The target is deoxyuridine 5'-triphosphate nucleotidohydrolase.

Target sequence: MTEYTLKIKLLKEDAKLPQYAHDNDAGMDLFSTEDKIINPGKHALILTGISIELPENTEAQIRPRSGLALKNGVTVLNTPGTIDAGYRGEIGIILINHGEKNFQVEKGMKIAQMVIKPIVKVNIEEVKMLSESQRGKGGFGSTGK

Starting minibinder: SRYEAMMATLAQIRITERILAAHRARRATGNVSGKERAELIADIAEDERILRWLRPKYREQKARQ

Predicted complex (target, then binder):
């Protein structure tokens, strides 16, 4: 596995460095630099106060936090929020409130996840048949039954 | 890809412009309550703020094509 470095510039005093929530997580948390109320049915730009320099041949994708979506009905309006390797502008998140209650964004709150992925190119081959996938998951291995 | 990121930004600009136009049109009717007028003013300000963020982003992405 190639180890990559993500360079991050803090643009504001209140900005926080992205953080992985767990050691094995692909996504790192992004944090608000703003206090803002998003009423039901409304959307708003929330700025993170950071910019990034991605490694070559990678991109960043902004994803919703599942907790906000499930619990509050709040998700990222501009998903997939793809950030290409050359982008140096401030990272912003457009949140939309599909819930029935006002949603309070506070400075320092986790508002989205960012995932860094290598860009994979493929040769495309049309085929008439695909190989069979592994079967027997219902019986836990046909030979180990 | 760079091109896909740029086109997504352009699409978001176009969507936000349509939303802004609808908010401005609704405000111009003059038949809105004071509460609704205040909400429209806030909505228009947010639409404009989003465009101020998106348009420079798009220009930077386009320049790198």
């Amino acid at each position: 596995m190639t180890e990559y470095t993500l360079k991050i510039k803090l643009l504001k005093e209140d900005a926080k460095l992205p953080q992985y929530a767990h050691d094995n997580d692909a996504g790192m948390d992004l944090f608000s630099t703003e206090d803002k109320i998003i009423n039901p049915g409304k959307h708003a730009l929330i700025l993170t106060g950071i910019s990034i320099e991605l490694p070559e041949n990678t991109e960043a994708q902004i994803r919703p936090r599942s907790g906000l979506a499930l619990k509050n009905g709040v998700t990222v309006l501009n998903t997939p929020g793809t950030i290409d390797a050359g982008y140096r502008g401030e990272i912003g998140i457009i949140l939309i409130n599909h819930g029935e209650k006002n949603f309070q964004v506070e400075k320092g709150m986790k508002i989205a996840q960012m995932v860094i992925k290598p860009i994979v190119k493929v040769n495309i081959e049309e085929v008439k048949m695909l190989s069979e996938s592994q079967r027997g998951k219902g019986g836990f291995g046909s030979t180990g039954k | 890809s760079r091109y896909e990121a740029m086109m997504a930004t352009l699409a978001q600009i176009r969507i936000t412009e349509r939303i802004l136009a609808a908010h401005r049109a609704r405000r111009a009717t003059g038949n809105v309550s004071g509460k609704e007028r205040a909400e429209l003013i806030a909505d228009i300000a947010e639409d404009e703020r989003i465009l101020r963020w998106l348009r420079p982003k798009y220009r930077e992405q386009k320049a790198r094509q």

All structures and binding effects here are computer predictions, not measurements.

## Mutant 1: E46M and E60M

Putting E46M and E60M into the binder's second helix decreases predicted affinity, so the starting design remains the parent. Binder E46 forms a salt bridge with target K36, rests against A44 and hydrogen bonds to the backbone of L45. Methionine touches the same residues but makes neither polar interaction. That is the likely cost, although M60, which settles against target Y87, could also contribute.

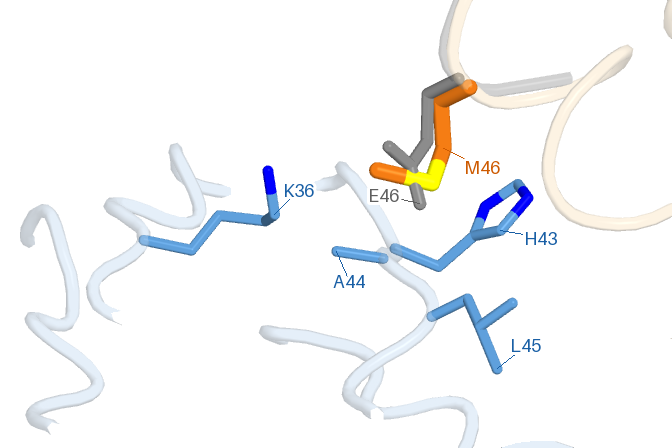
E46M beside target K36, A44 and L45, with the old side chain in gray, the new one in orange and target residues in blue. Throughout, dashed lines are the polar contacts of just the one model drawn; the text counts only contacts that most of the models share.

## Mutant 2: Q12M and E60P

With Q12M in helix 1 and E60P in helix 2, predicted affinity is essentially unchanged, and neither mutation is kept. Position 12 trades contact with target I94 for L77 and N78, while proline gives up the glancing contacts of E60. Elsewhere, binder R64 loses its salt bridge to target D84, and binder E4 comes near the similarly charged target E59. These shifts may cancel, or each may matter little.

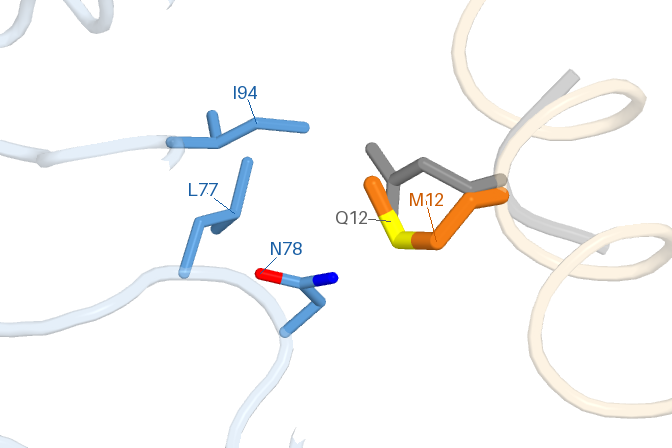
Q12M with target L77, N78 and I94.

## Mutant 3: E60Q and R64A

The predicted effect of E60Q and R64A, near the end of helix 2, is neutral, and the parent stays. Q60 lies against target Y87, while A64 loses the arginine's salt bridge to target D84 and its contact with G86. That bridge has now gone twice without a net penalty, suggesting it is dispensable.

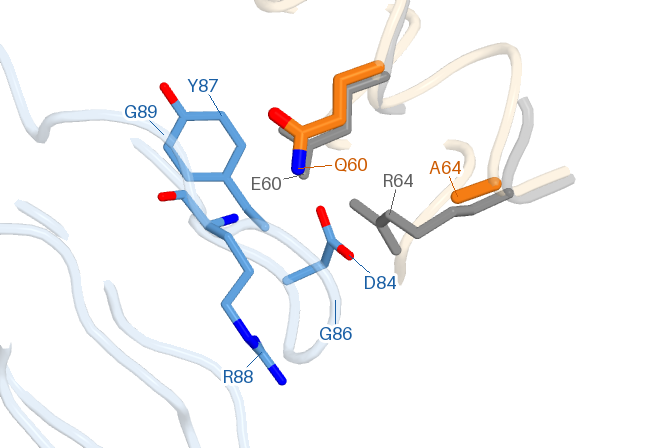
E60Q and R64A near target D84, G86 and Y87.

## Mutant 4: A5N and K57E

Combining A5N in helix 1 with K57E in helix 2 has a negative predicted effect, and both are dropped. In the parent, A5 grazes target T82 and D84, and K57 leans on target Y87. The mutant cannot be placed reliably, so its contacts are unknown. Asparagine may crowd the surface, or glutamate may suit the aromatic ring less well than a long, positive lysine.

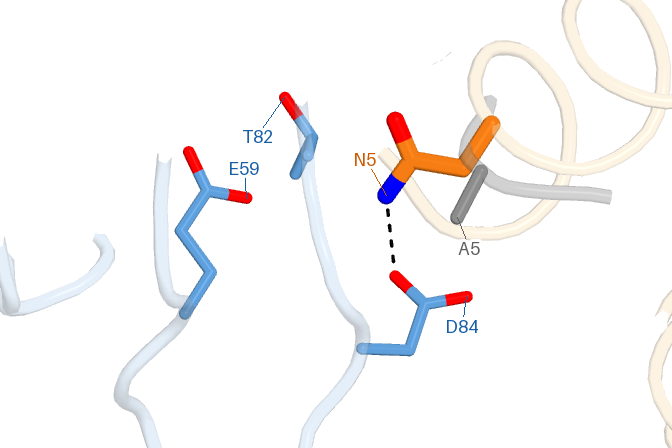
A5N with target E59, T82 and D84.

## Mutant 5: A11R

Predicted affinity increases with A11R in helix 1, and this mutant becomes the parent. Neither alanine nor arginine makes a lasting contact with the target here, so the contacts do not explain the gain.

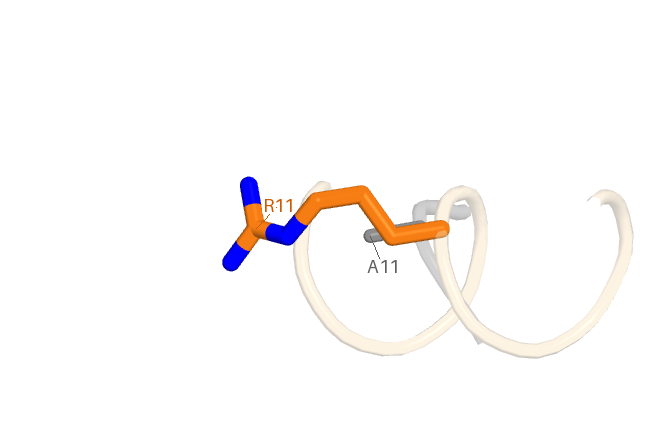
A11R, with no target residue near enough to draw.

## Mutant 6: D47H and W53N

D47H and W53N, both in helix 2, sharply decrease predicted affinity and are discarded. Binder D47 only brushes target H43, but W53 covers target L45, G92 and I94 and hydrogen bonds to the E90 backbone. A small, polar asparagine could hardly replace that ring. This makes W53N the likelier cause, though the mutations come together and the mutant has no dependable bound structure.

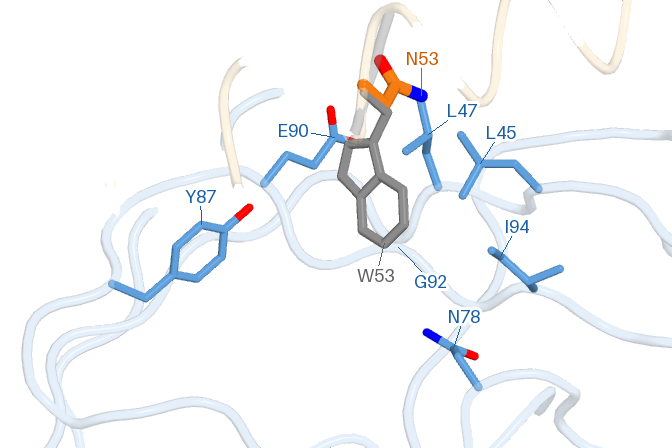
W53N laid onto the parent's pose, among target L45, E90, G92 and I94.

## Mutant 7: D43Q and E46K

The helix 2 pair D43Q and E46K has a strongly negative predicted effect, leaving the parent in place. The binder's two acids normally pair with target lysines, D43 with K42 and E46 with K36. Where the mutant sits is uncertain, but neutralizing one charge and reversing the other would plausibly remove both bridges and add repulsion.

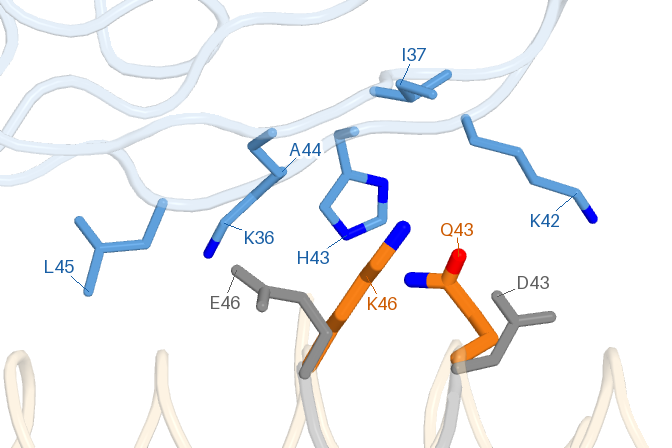
D43Q and E46K with target K36, K42, A44 and L45.

## Mutant 8: T16I and W53Y

T16I in helix 1 and W53Y in helix 2 together increase predicted affinity, and both carry forward. I16 lightly touches target H43 and L77, where threonine had no stable contact. Y53 keeps target L45 and G92, exchanges I94 for L47, and hydrogen bonds to the backbone of G92 as well as E90. Tyrosine may fit because it offers a ring to the leucines and a hydroxyl that can both donate and accept hydrogen bonds.

Binder D47 also gains a hydrogen bond to target H43, and binder A5 meets target D84. Neither mutation can take the credit alone.

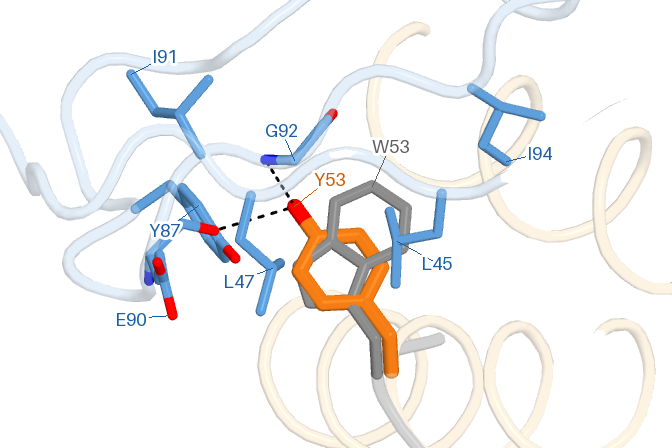
W53Y among target L45, L47, E90, G92 and I94.

## Mutant 9: A8E and I15K

For A8E and I15K, both in helix 1, the predicted effect is positive, giving a new parent. A8 has no steady partner, whereas the longer glutamate reaches target P80 and T82 and hydrogen bonds to both the side chain and backbone of T82. Binder K15 only skims target L77, and binder A5 loses its contact with target D84. The new hydrogen bonds are the most plausible source of the gain, though A8E is not tested alone.

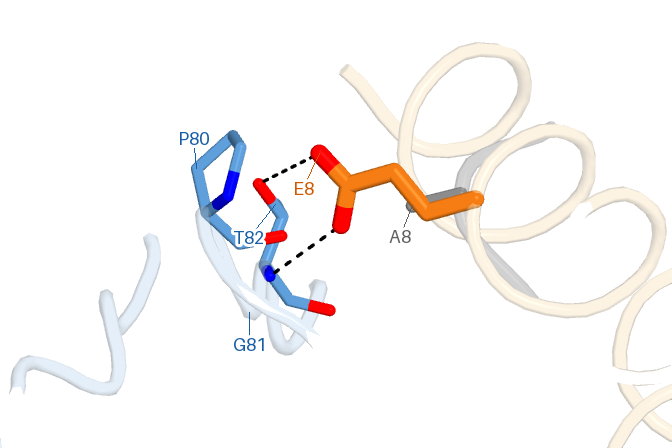
A8E beside target P80, G81 and T82.

## Mutant 10: E46F

On its own, E46F causes a large decrease in predicted affinity and is rejected. The salt bridge to target K36, the contact with A44 and the hydrogen bond to the L45 backbone all disappear, leaving a faint touch on H43. This single mutation shows how much the position matters: an aromatic ring apparently cannot stand in for a carboxylate that satisfies both a charge and a backbone donor.

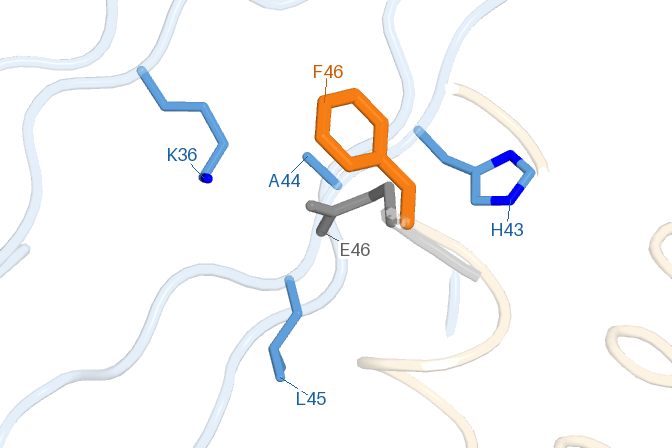
E46F with target K36, H43, A44 and L45.

## Mutant 11: E46W and E60R

Predicted affinity decreases steeply with E46W and E60R, so the parent is retained. No trustworthy binding arrangement emerges. Binder E60 has only marginal contact with target G86 and Y87, so the simpler reading is that tryptophan, like phenylalanine, cannot supply the polar interactions of E46.

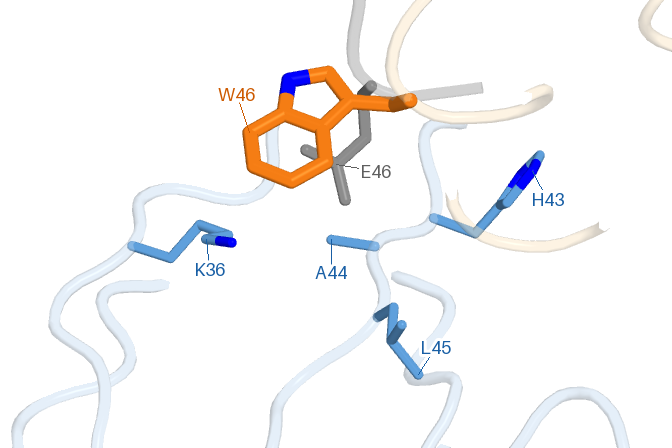
E46W near target K36, H43, A44 and L45.

## Mutant 12: R2L and I50Q

R2L in helix 1 and I50Q in helix 2 have a large negative predicted effect, and neither is kept. L2 still touches target D84, as arginine did. Q50 keeps the isoleucine's contact with target I94 and adds L45 and a hydrogen bond to H43. However, binder D47 loses its own bond to that histidine, and binder E8 no longer packs against target T82. Placing a polar amide between hydrophobic residues may cost more than its hydrogen bond returns, and removing a positive charge near D84 may also hurt.

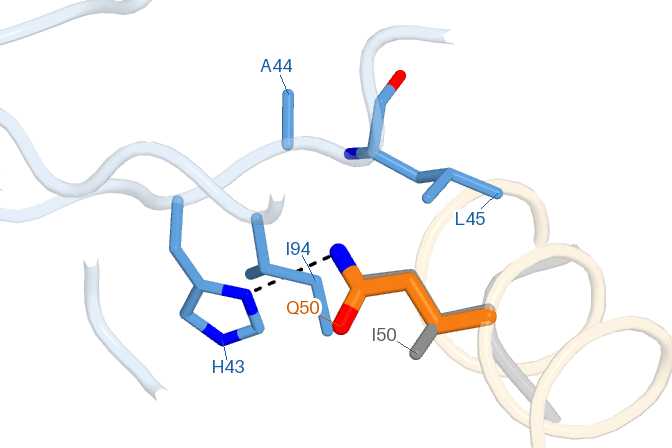
I50Q among target H43, L45 and I94.

## Mutant 13: A5T and I19L

Two helix 1 mutations, A5T and I19L, decrease predicted affinity and are set aside. Binder A5 sits against target T82, but threonine only grazes T82 and D84. Leucine at 19 likewise loosens the contact with target H43. Binder E8 also loses its packing and hydrogen bonds with T82, so modest changes in shape may be enough to shift how this helix lies.

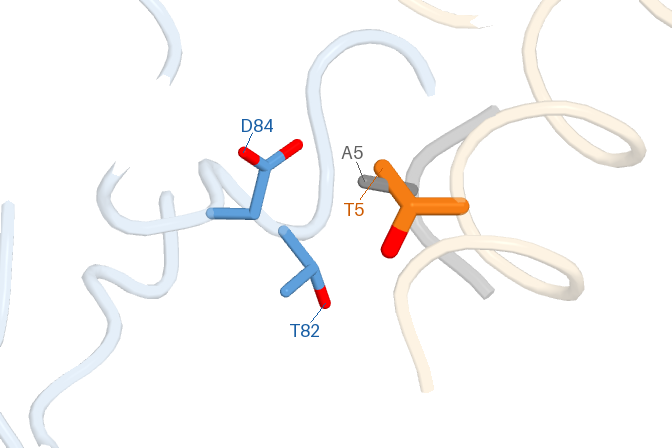
A5T beside target T82 and D84.

## Mutant 14: E8Q and Q12L

E8Q and Q12L leave predicted affinity about where it was, and the parent stands. Q8 preserves the hydrogen bonds to target T82 and adds one to the P80 backbone, suggesting that hydrogen bonding matters more than charge here. L12 extends the glutamine's contact with target N78 to L77 and I94. As with methionine, a more hydrophobic residue at 12 brings no evident benefit.

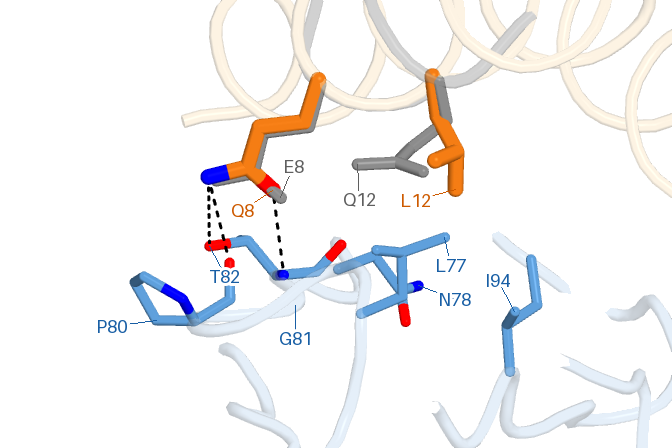
E8Q and Q12L with target L77, N78, P80, T82 and I94.

## Mutant 15: Y53G and K57R

The predicted effect of Y53G with K57R is strongly negative, and both are dropped. Glycine removes the ring that lies on target L45, L47 and G92, along with its hydrogen-bonding hydroxyl, and tends to destabilize helices. That probably outweighs the conservative swap at 57, next to target Y87, but the mutant's placement is too uncertain to check.

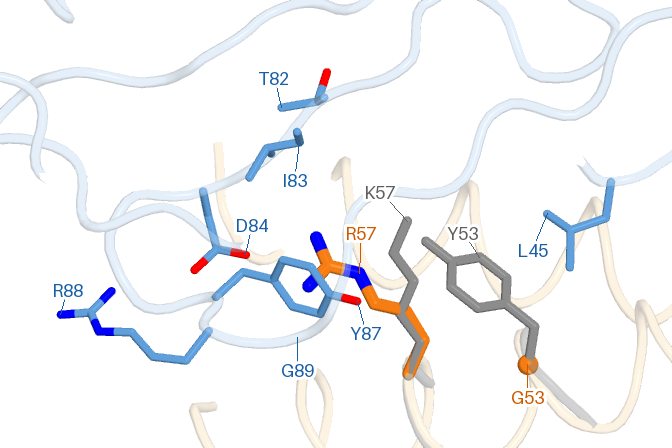
Y53G and K57R laid onto the parent's pose, near target L45, T82 and Y87.

## Mutant 16: K57Y and E60Y

With K57Y and E60Y in helix 2, predicted affinity decreases, so the parent is unchanged. Y57 keeps the contact with target Y87 and bonds to the T82 backbone. Y60 turns a marginal contact into packing and hydrogen bonds with target D84, G86 and Y87, and binder R64 also presses against D84.

Meanwhile, binder R2 loses target D84, binder A5 loses target T82, and binder E8 loses its bond to the T82 backbone. The tyrosines seem to compete with helix 1 for the same stretch of target.

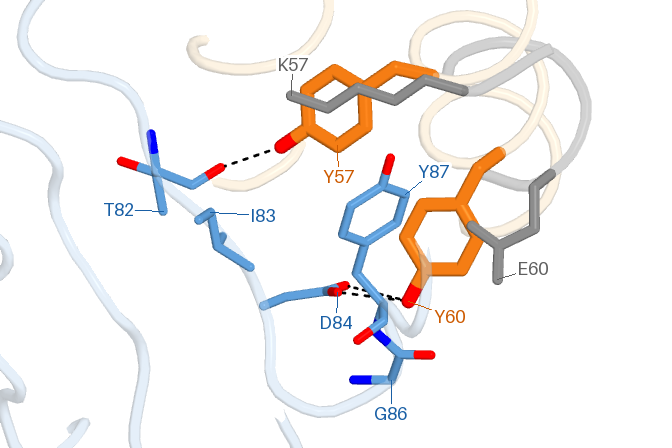
K57Y and E60Y with target T82, D84, G86 and Y87.

## The best design

Mutant 9 ranks best overall. It carries A8E, A11R, I15K, T16I and W53Y, has a confidently modelled interface, and shows a large increase in predicted affinity over the start.

Final sequence: SRYEAMMETLRQIRKIERILAAHRARRATGNVSGKERAELIADIAEDERILRYLRPKYREQKARQ

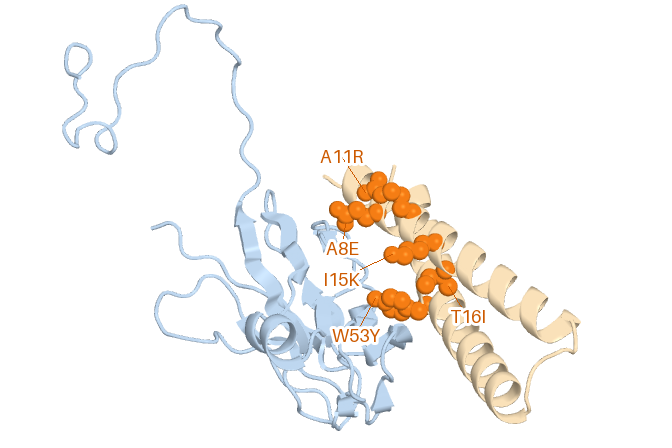
The final complex, with the target in pale blue, the binder in pale orange and the side chains that differ from the start as orange spheres.

## What this target wants

On binder helix 2, the predictions most clearly favor glutamate at 46, paired with target K36 and the L45 backbone. Paired mutations also point to an aromatic residue at 53, with tyrosine reaching the backbone of target E90 and G92. More tentatively, they favor a hydrophobic residue at 50 against target I94, an acid at 43 facing target K42, and lysine at 57 beside target Y87.

On helix 1, they favor glutamate or glutamine at 8 to hydrogen bond with target T82, probably supported by a small residue at 5 and isoleucine at 19. Arginine at 11 helps for reasons that remain unclear. Binder positions 12 and 64 look tolerant, and 60 accepts glutamine or proline.

The changes to avoid are hydrophobic or positive residues at 46, small residues at 53, and probably polar ones at 50. The predictions also disfavor bulky additions at 57 and 60 that gain contacts around target T82 and D84 while displacing those of helix 1.